# A nanobody against a bacterial CXXX repeat peptide modification system protein

The target was a bacterial CXXX repeat peptide modification system protein, possibly a single domain of it.

Target sequence: MNRKILATVTEEERDVVEELYERIYSLKSFIRLLSEKKLEPNEQNFLYKKILNDWYDTKKRYDYWWQNTVQKYNLSKNDIEKLYMDFGKMQIYPID

Starting nanobody (VHH) sequence: EVQLVESGGGLVQAGGSLRLSCVASGIITDGDLMAWYRQPPGNERDWVATIFKDFTDYADSVKGRFTVSRDNAKNTLYLQMNSLEPEDTATYYCWDFFRDIWGQGTLVTVSS

In silico complex, binder last:
Amino acid sequence: MNRKILATVTEEERDVVEELYERIYSLKSFIRLLSEKKLEPNEQNFLYKKILNDWYDTKKRYDYWWQNTVQKYNLSKNDIEKLYMDFGKMQIYPID
Amino acid sequence: EVQLVESGGGLVQAGGSLRLSCVASGIITDGDLMAWYRQPPGNERDWVATIFKDFTDYADSVKGRFTVSRDNAKNTLYLQMNSLEPEDTATYYCWDFFRDIWGQGTLVTVSS
């Protein structure tokens, strides 16, 4: 394989981050879809706020997962944005 | 290919004001969801403000003191920061939600 494997996480750790990842992208897709509909302004703002709050909370949990995982596995904090997870293999790898 | 570049940071006394700018190298429109984040020294990056069409929202810690706005003709996002406190000291980042791109950040230091 051409990939450098930095760590292999536990099944529980993988399940948590995978759920957070999926929710982040589902809410992101929903915001995009909602932005294309012509709703009443008050209804649209209510839905934006509700979905963005949920997304924000989920993203915060996702970021905490990465911060904790980088610390646990002695990875570089400065490169978190360049780290990816192979959910099937439970492996963390870098993107340069 | 859009890049974001923040500017306007610097050293300011507590109680003072600064206006940060985030200039996009490409076209931004009302259809772009933009946000400001900040990272205090030795701490995590925290959300500050979001703007999307007519919708704006702020972290509780900055409500009433900070105002986010944008000028689409100039491809620029602004953060007006008033009544600055030492706890506002951080590197401030501009973020494009849908493109998932970040600027390089601009440092704000608030002295007591």
């Amino acid at each position: 394989m051409n990939r450098k494997i930095l760590a292999t996480v536990t099944e529980e750790e993988r399940d948590v981050v995978e759920e957070l990842y999926e929710r982040i992208y589902s809410l992101k897709s929903f915001i995009r879809l909602l932005s294309e509909k012509k709703l009443e302004p008050n209804e649209q703002n209510f839905l934006y706020k509700k979905i963005l709050n949920d997304w924000y909370d989920t993203k915060k949990r996702y970021d905490y997962w990465w911060q904790n995982t980088v610390q646990k596995y002695n990875l570089s904090k400065n490169d978190i944005e360049k780290l990816y997870m192979d959910f099937g293999k439970m492996q963390i790898y870098p993107i340069d | 290919e859009v890049q974001l570049v923040e500017s306007g940071g610097g050293l300011v006394q507590a109680g003072g004001s600064l206006r940060l700018s985030c200039v996009a190298s490409g076209i931004i429109t009302d259809g772009d969801l933009m946000a400001w984040y900040r990272q205090p020294p030795g701490n995590e990056r925290d959300w500050v403000a979001t703007i999307f069409k007519d919708f704006t929202d702020y972290a509780d810690s900055v409500k009433g003191r900070f105002t986010v706005s944008r000028d689409n003709a100039k491809n620029t996002l602004y953060l007006q920061m008033n009544s600055l406190e030492p706890e506002d000291t951080a590197t401030y980042y501009c973020w494009d939600f849908f493109r998932d791109i970040w600027g390089q950040g601009t440092l704000v230091t608030v002295s007591s």

All structures and binding changes here are computational predictions, not experimental observations. Numbering is sequential along each chain and follows no antibody scheme.

The site lay on the target's helices. From the binder's CDR2 loop, F52 rested against target I31, S35 and Y48, and F55 against target Y48, K49 and L52. Binder K53 hydrogen-bonded to the backbone of target S35, and binder D57 formed a salt bridge with target K49. From CDR3, W95, F97 and F98 together covered target K28, I31, R32 and W55. Binder L33 in CDR1 touched target L52, and framework W47 met target Y56.

Each variant was compared with its parent, the best design up to that point.

## 1. F52G and F55W

The F52G/F55W variant's predicted affinity for the target decreased. In the parent, these two phenylalanines shared target Y48, with F52 also reaching target I31 and S35, and F55 target K49 and L52. Glycine removed one ring while tryptophan enlarged the other. The variant could not be placed reliably on the target, and this pairing alone could not assign blame.

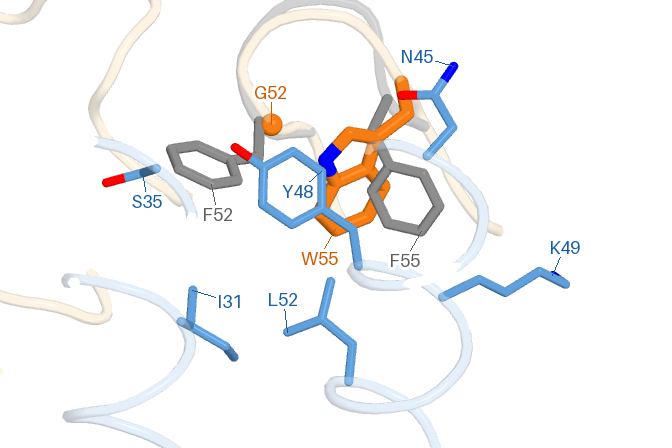
F52G and F55W laid onto the parent's pose, with old side chains gray, new ones orange, and target residues including I31, Y48 and L52 blue. Here and below, any dashes link polar atoms that lie close in one sampled model; the text follows the consensus of the predictions, so the two can differ.

## 2. F97Y

For the F97Y variant, computed affinity fell relative to the parent. Binder F97 had lain against target K28, I31 and W55, with a backbone hydrogen bond to K28. Tyrosine adds only a hydroxyl, but burying a polar group without a partner is costly. That may have happened here, although no dependable pose emerged to show it.

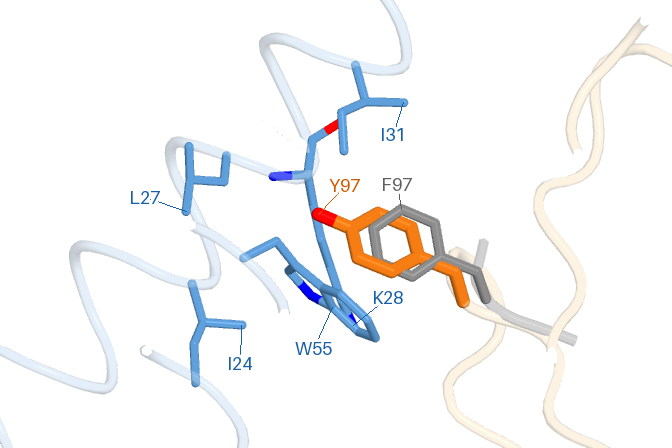
F97Y beside target I24, L27, K28, I31 and W55.

## 3. G31D

Predicted affinity improved with G31D, and this variant became the parent. The CDR1 glycine had made no steady target contact, whereas D31 made a backbone hydrogen bond to target R32. Elsewhere, binder F97 lost contact with target I31. Aspartate restricts the backbone more than glycine and may have steadied the loop; its negative charge may also have suited the nearby arginine.

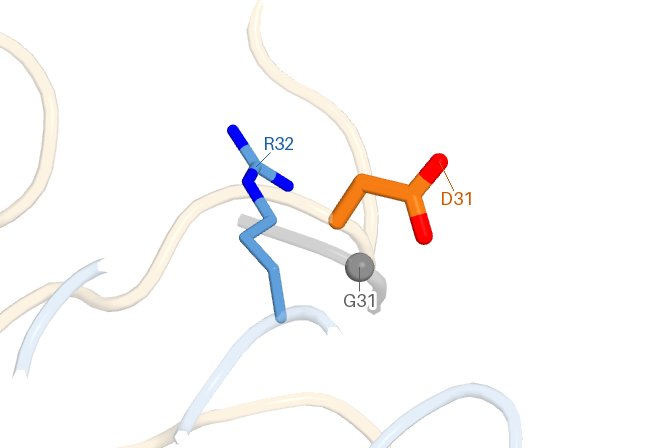
G31D beside target R32.

## 4. F98E

The F98E variant's modelled affinity decreased sharply. Binder F98 had packed against target K28, I31 and R32, and the variant had no well-defined pose. Glutamate might seem a natural partner for lysine and arginine, but both also have long hydrocarbon stems. Together with I31, these probably offered a surface better suited to a ring than to a carboxylate.

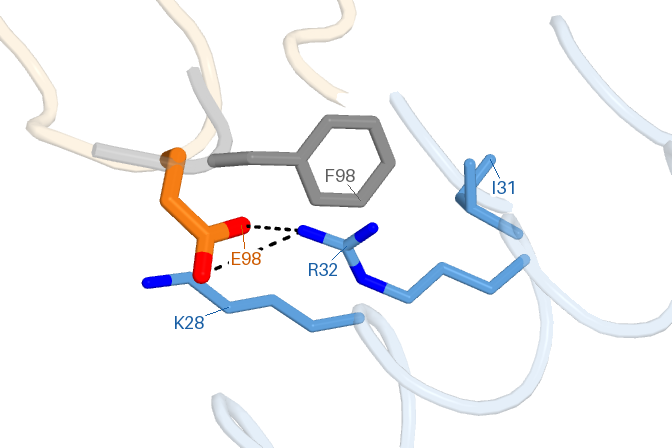
F98E with target K28, I31 and R32.

## 5. F55M

For the F55M variant, predicted affinity fell far below the parent's. Binder F55 had contacted target N45, Y48, K49 and L52; with methionine, no reliable arrangement was found. Methionine is hydrophobic but flexible, so nonpolar character alone apparently did not satisfy this position.

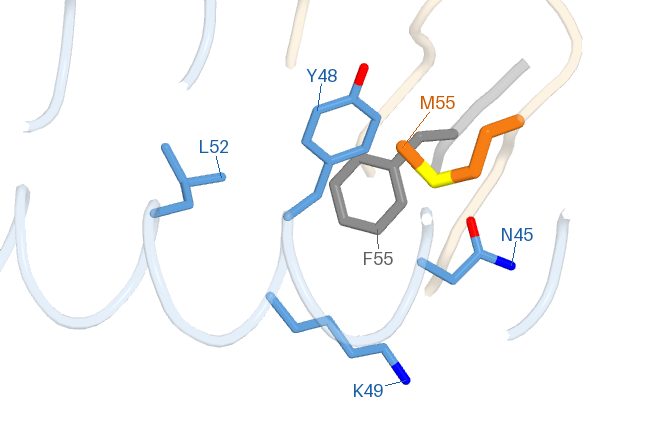
F55M with target N45, Y48, K49 and L52.

## 6. L33N and F98I

With L33N and F98I together, computed affinity was severely compromised. Asparagine put a polar amide where leucine had met target L52, and isoleucine replaced the flat ring over target K28, I31 and R32 with a smaller, branched group. Either could have disrupted packing, but the pose was uncertain and their effects could not be separated.

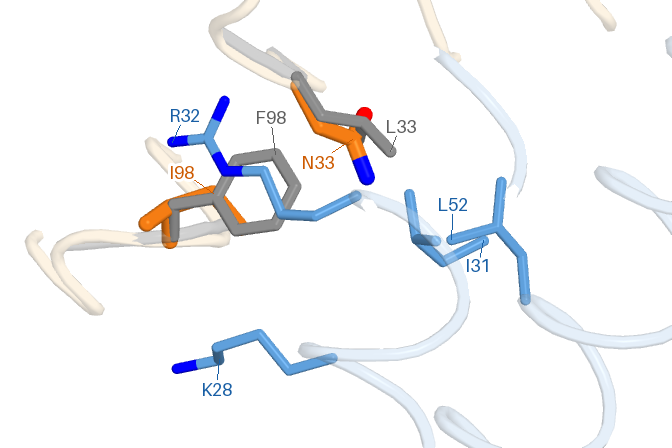
L33N and F98I laid onto the parent's pose, with target K28, I31, R32 and L52.

## 7. F97S

The F97S variant's predicted affinity decreased greatly. In this parent, F97 sat against target K28, L52 and W55. Small, polar serine probably could not cover that surface, and the variant had no trustworthy pose. Together with F97Y, this suggested a need for nonpolar bulk here.

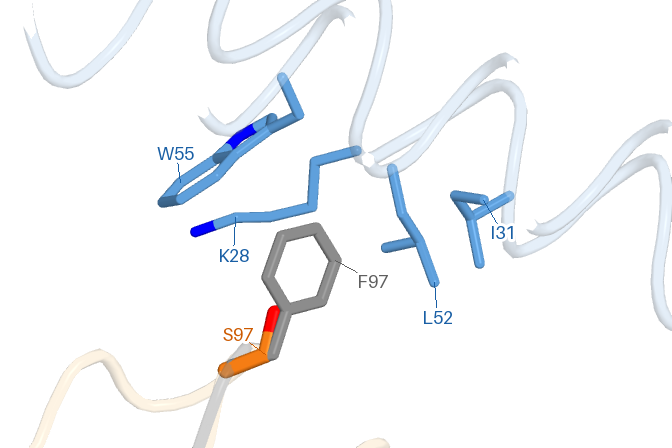
F97S laid onto the parent's pose, with target K28, I31, L52 and W55.

## 8. F52M and F98Q

For the F52M/F98Q variant, modelled affinity fell steeply. Two rings went at once, one facing target I31, S35 and Y48, the other target K28, I31 and R32. Flexible methionine and polar glutamine may have been poor substitutes for flat aromatic surfaces. The variant's placement was unresolved, as was each mutation's share of the loss.

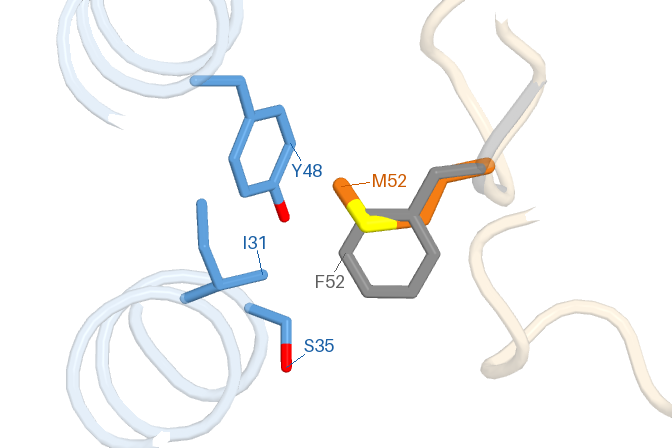
F52M laid onto the parent's pose, with target I31, S35 and Y48.

## 9. F55W

Predicted affinity improved with F55W, which was carried forward alongside G31D. Tryptophan preserved the packing against target Y48, K49 and L52 and added a hydrogen bond to target N45. Its indole offers both an aromatic face and an NH donor, which plausibly suited this partly polar patch.

Elsewhere, binder D100 gained contact with target W55 and a salt bridge to target K59, while binder F52 lost target I31. In hindsight, F52G was the likelier cause of the first variant's decline, although the parents differed.

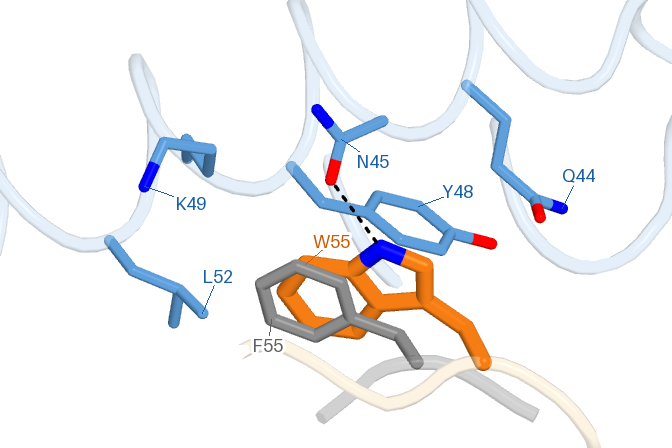
F55W with target Q44, N45, Y48, K49 and L52.

## 10. D57P

The D57P variant's computed affinity increased, making it the new parent. The salt bridge to target K49 disappeared, and proline only grazed target N45 and K49, while binder K53 gained a hydrogen bond to target S35. These contacts did not fully explain the gain. Exposed salt bridges often contribute little because water competes for both charges, and proline may have held CDR2 in a useful shape.

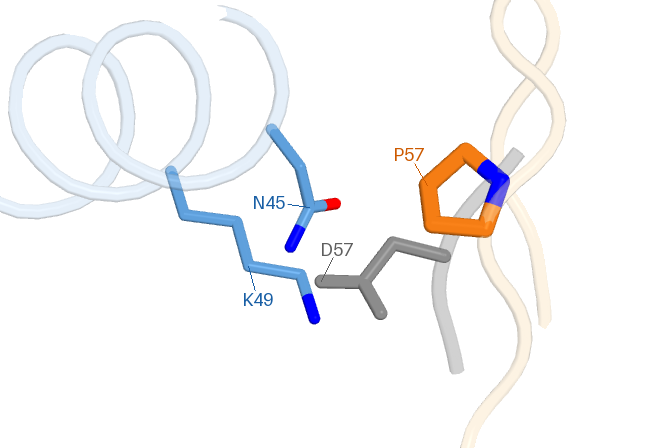
D57P beside target N45 and K49.

## 11. F52V

For the F52V variant, predicted affinity fell a long way. Binder F52 had rested on target S35 and Y48, and its replacement left no convincing pose. Valine is hydrophobic but was probably too short to span that surface. Unlike the earlier paired mutations, this one isolated the importance of binder position 52.

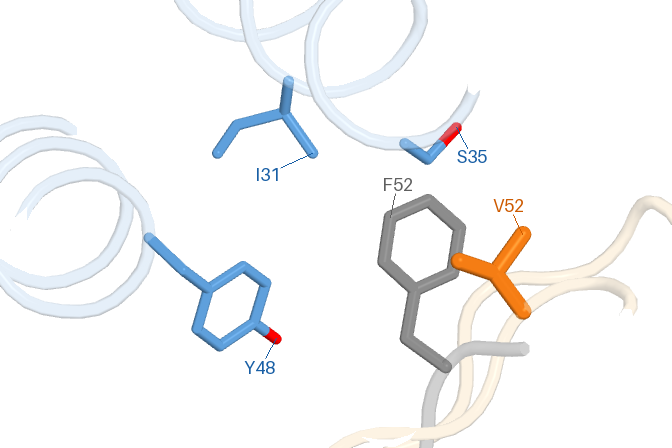
F52V with target I31, S35 and Y48.

## 12. D31S and W55N

With D31S and W55N, modelled affinity improved, and both passed into the parent. Binder S31 had no steady contact, giving up the backbone hydrogen bond to target R32. Binder W55 had hydrogen-bonded to target N45 and packed against N45, Y48, K49 and L52; asparagine instead touched and hydrogen-bonded to target Q44 and Y48.

The pose also shifted. Binder L33 reached target I31, framework Y37 hydrogen-bonded to target N53, and framework W47 met target N45, while binder K53 lost its packing on target S35. A compact amide that both donates and accepts hydrogen bonds may have favored this new seating, but neither mutation was tested alone.

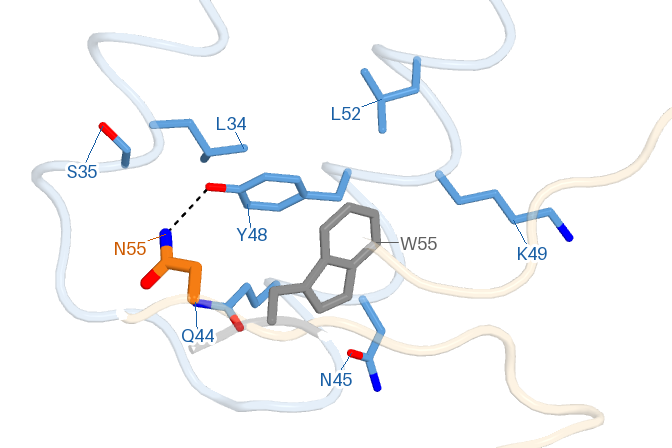
W55N with target residues including Q44, N45, Y48, K49 and L52.

## 13. T50L

The T50L variant's predicted affinity decreased sharply. Leucine touched target Y48 and L52, just as the CDR2 threonine had, but contacts changed around it. Binder Y37 lost its hydrogen bond to target N53, binder W47 lost target N45, and binder F52 exchanged target Y48 for R32. The larger side chain may have wedged its neighbors out of position.

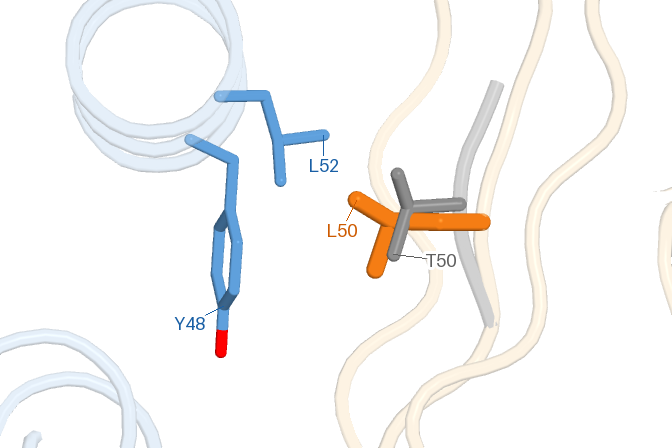
T50L beside target Y48 and L52.

## 14. F97L

For the F97L variant, computed affinity fell. Phenylalanine had contacted target K28, I31, L52 and W55, of which leucine retained only W55. Binder W47, F52 and K53 also lost their respective contacts with target N45, Y48 and E36. New packing of binder R45 on target Y56 and binder W47 on target L52 apparently did not compensate. Leucine was nonpolar but seemed to lack the ring's reach.

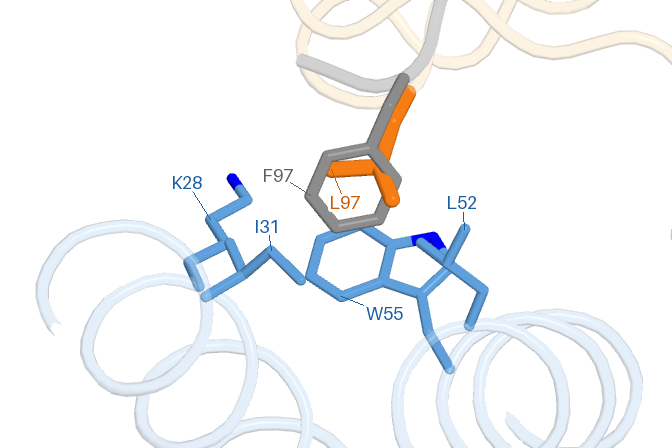
F97L with target K28, I31, L52 and W55.

## 15. L33M

Predicted affinity was compromised by L33M. Methionine kept leucine's contacts with target I31 and L52 and added Y48. However, binder Y37 lost its hydrogen bond to target N53, binder T50 lost target L52, and binder W47 traded target N45 for L52. As with T50L, a longer side chain seemed to disturb the surrounding fit.

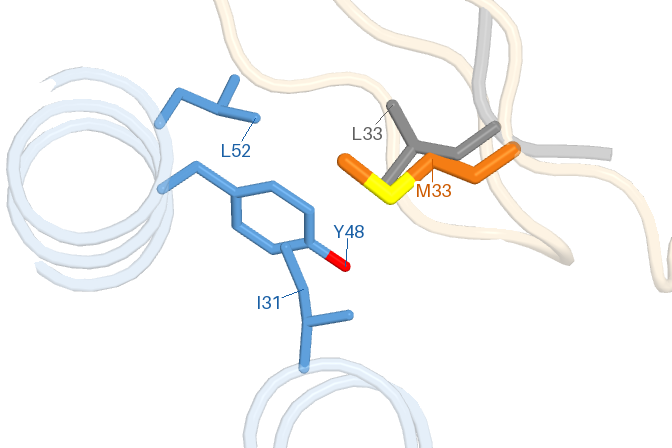
L33M with target I31, Y48 and L52.

## 16. Y58S

The Y58S variant's modelled affinity was roughly maintained, and the parent was retained. Tyrosine and serine both made a backbone hydrogen bond to target N45, which probably explained why the ring was dispensable. The salt bridge between binder K53 and target E36 was lost with little apparent cost.

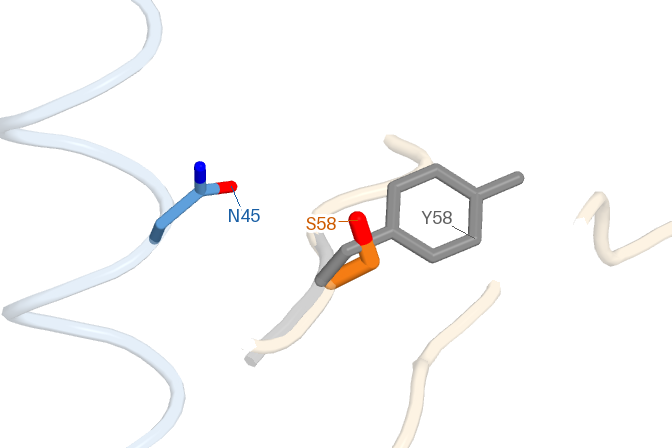
Y58S beside target N45.

## The final design and what the target wants

The best design was variant 12, carrying G31S, F55N and D57P relative to the start. Its predicted affinity was far higher than the starting nanobody's, and its interface was modelled with confidence.

Final sequence: EVQLVESGGGLVQAGGSLRLSCVASGIITDSDLMAWYRQPPGNERDWVATIFKDNTPYADSVKGRFTVSRDNAKNTLYLQMNSLEPEDTATYYCWDFFRDIWGQGTLVTVSS

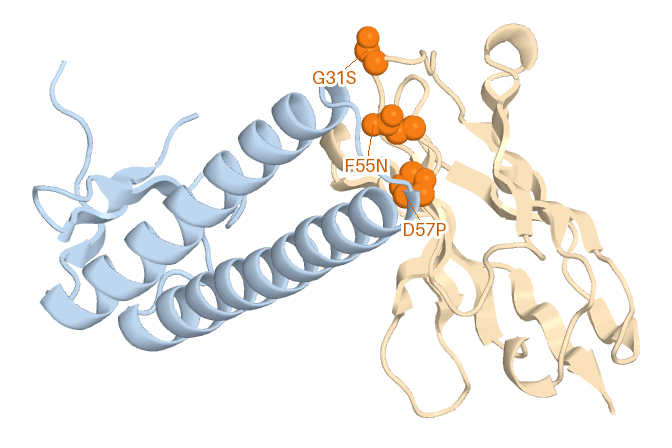
The final complex, with the target pale blue, the binder pale orange, and side chains that differ from the start as orange spheres.

The predictions favored phenylalanine at three binder positions: 52 against target S35 and Y48, 97 against target K28, I31, L52 and W55, and 98 against target K28, I31 and R32. Every variant that replaced one fared worse. Near target L52, they preferred binder L33 and T50 to the longer side chains tried.

Toward target Q44, N45 and Y48, they favored a side chain at binder position 55 that could both pack and hydrogen-bond: tryptophan, or asparagine when accompanied by S31. Proline was preferred to a salt-bridging aspartate at binder position 57, while positions 31 and 58 tolerated serine.

Overall, the predictions favored keeping the three rings, avoiding added polarity there or added bulk at binder positions 33 and 50, and refining the fit through CDR2 positions 55 and 57.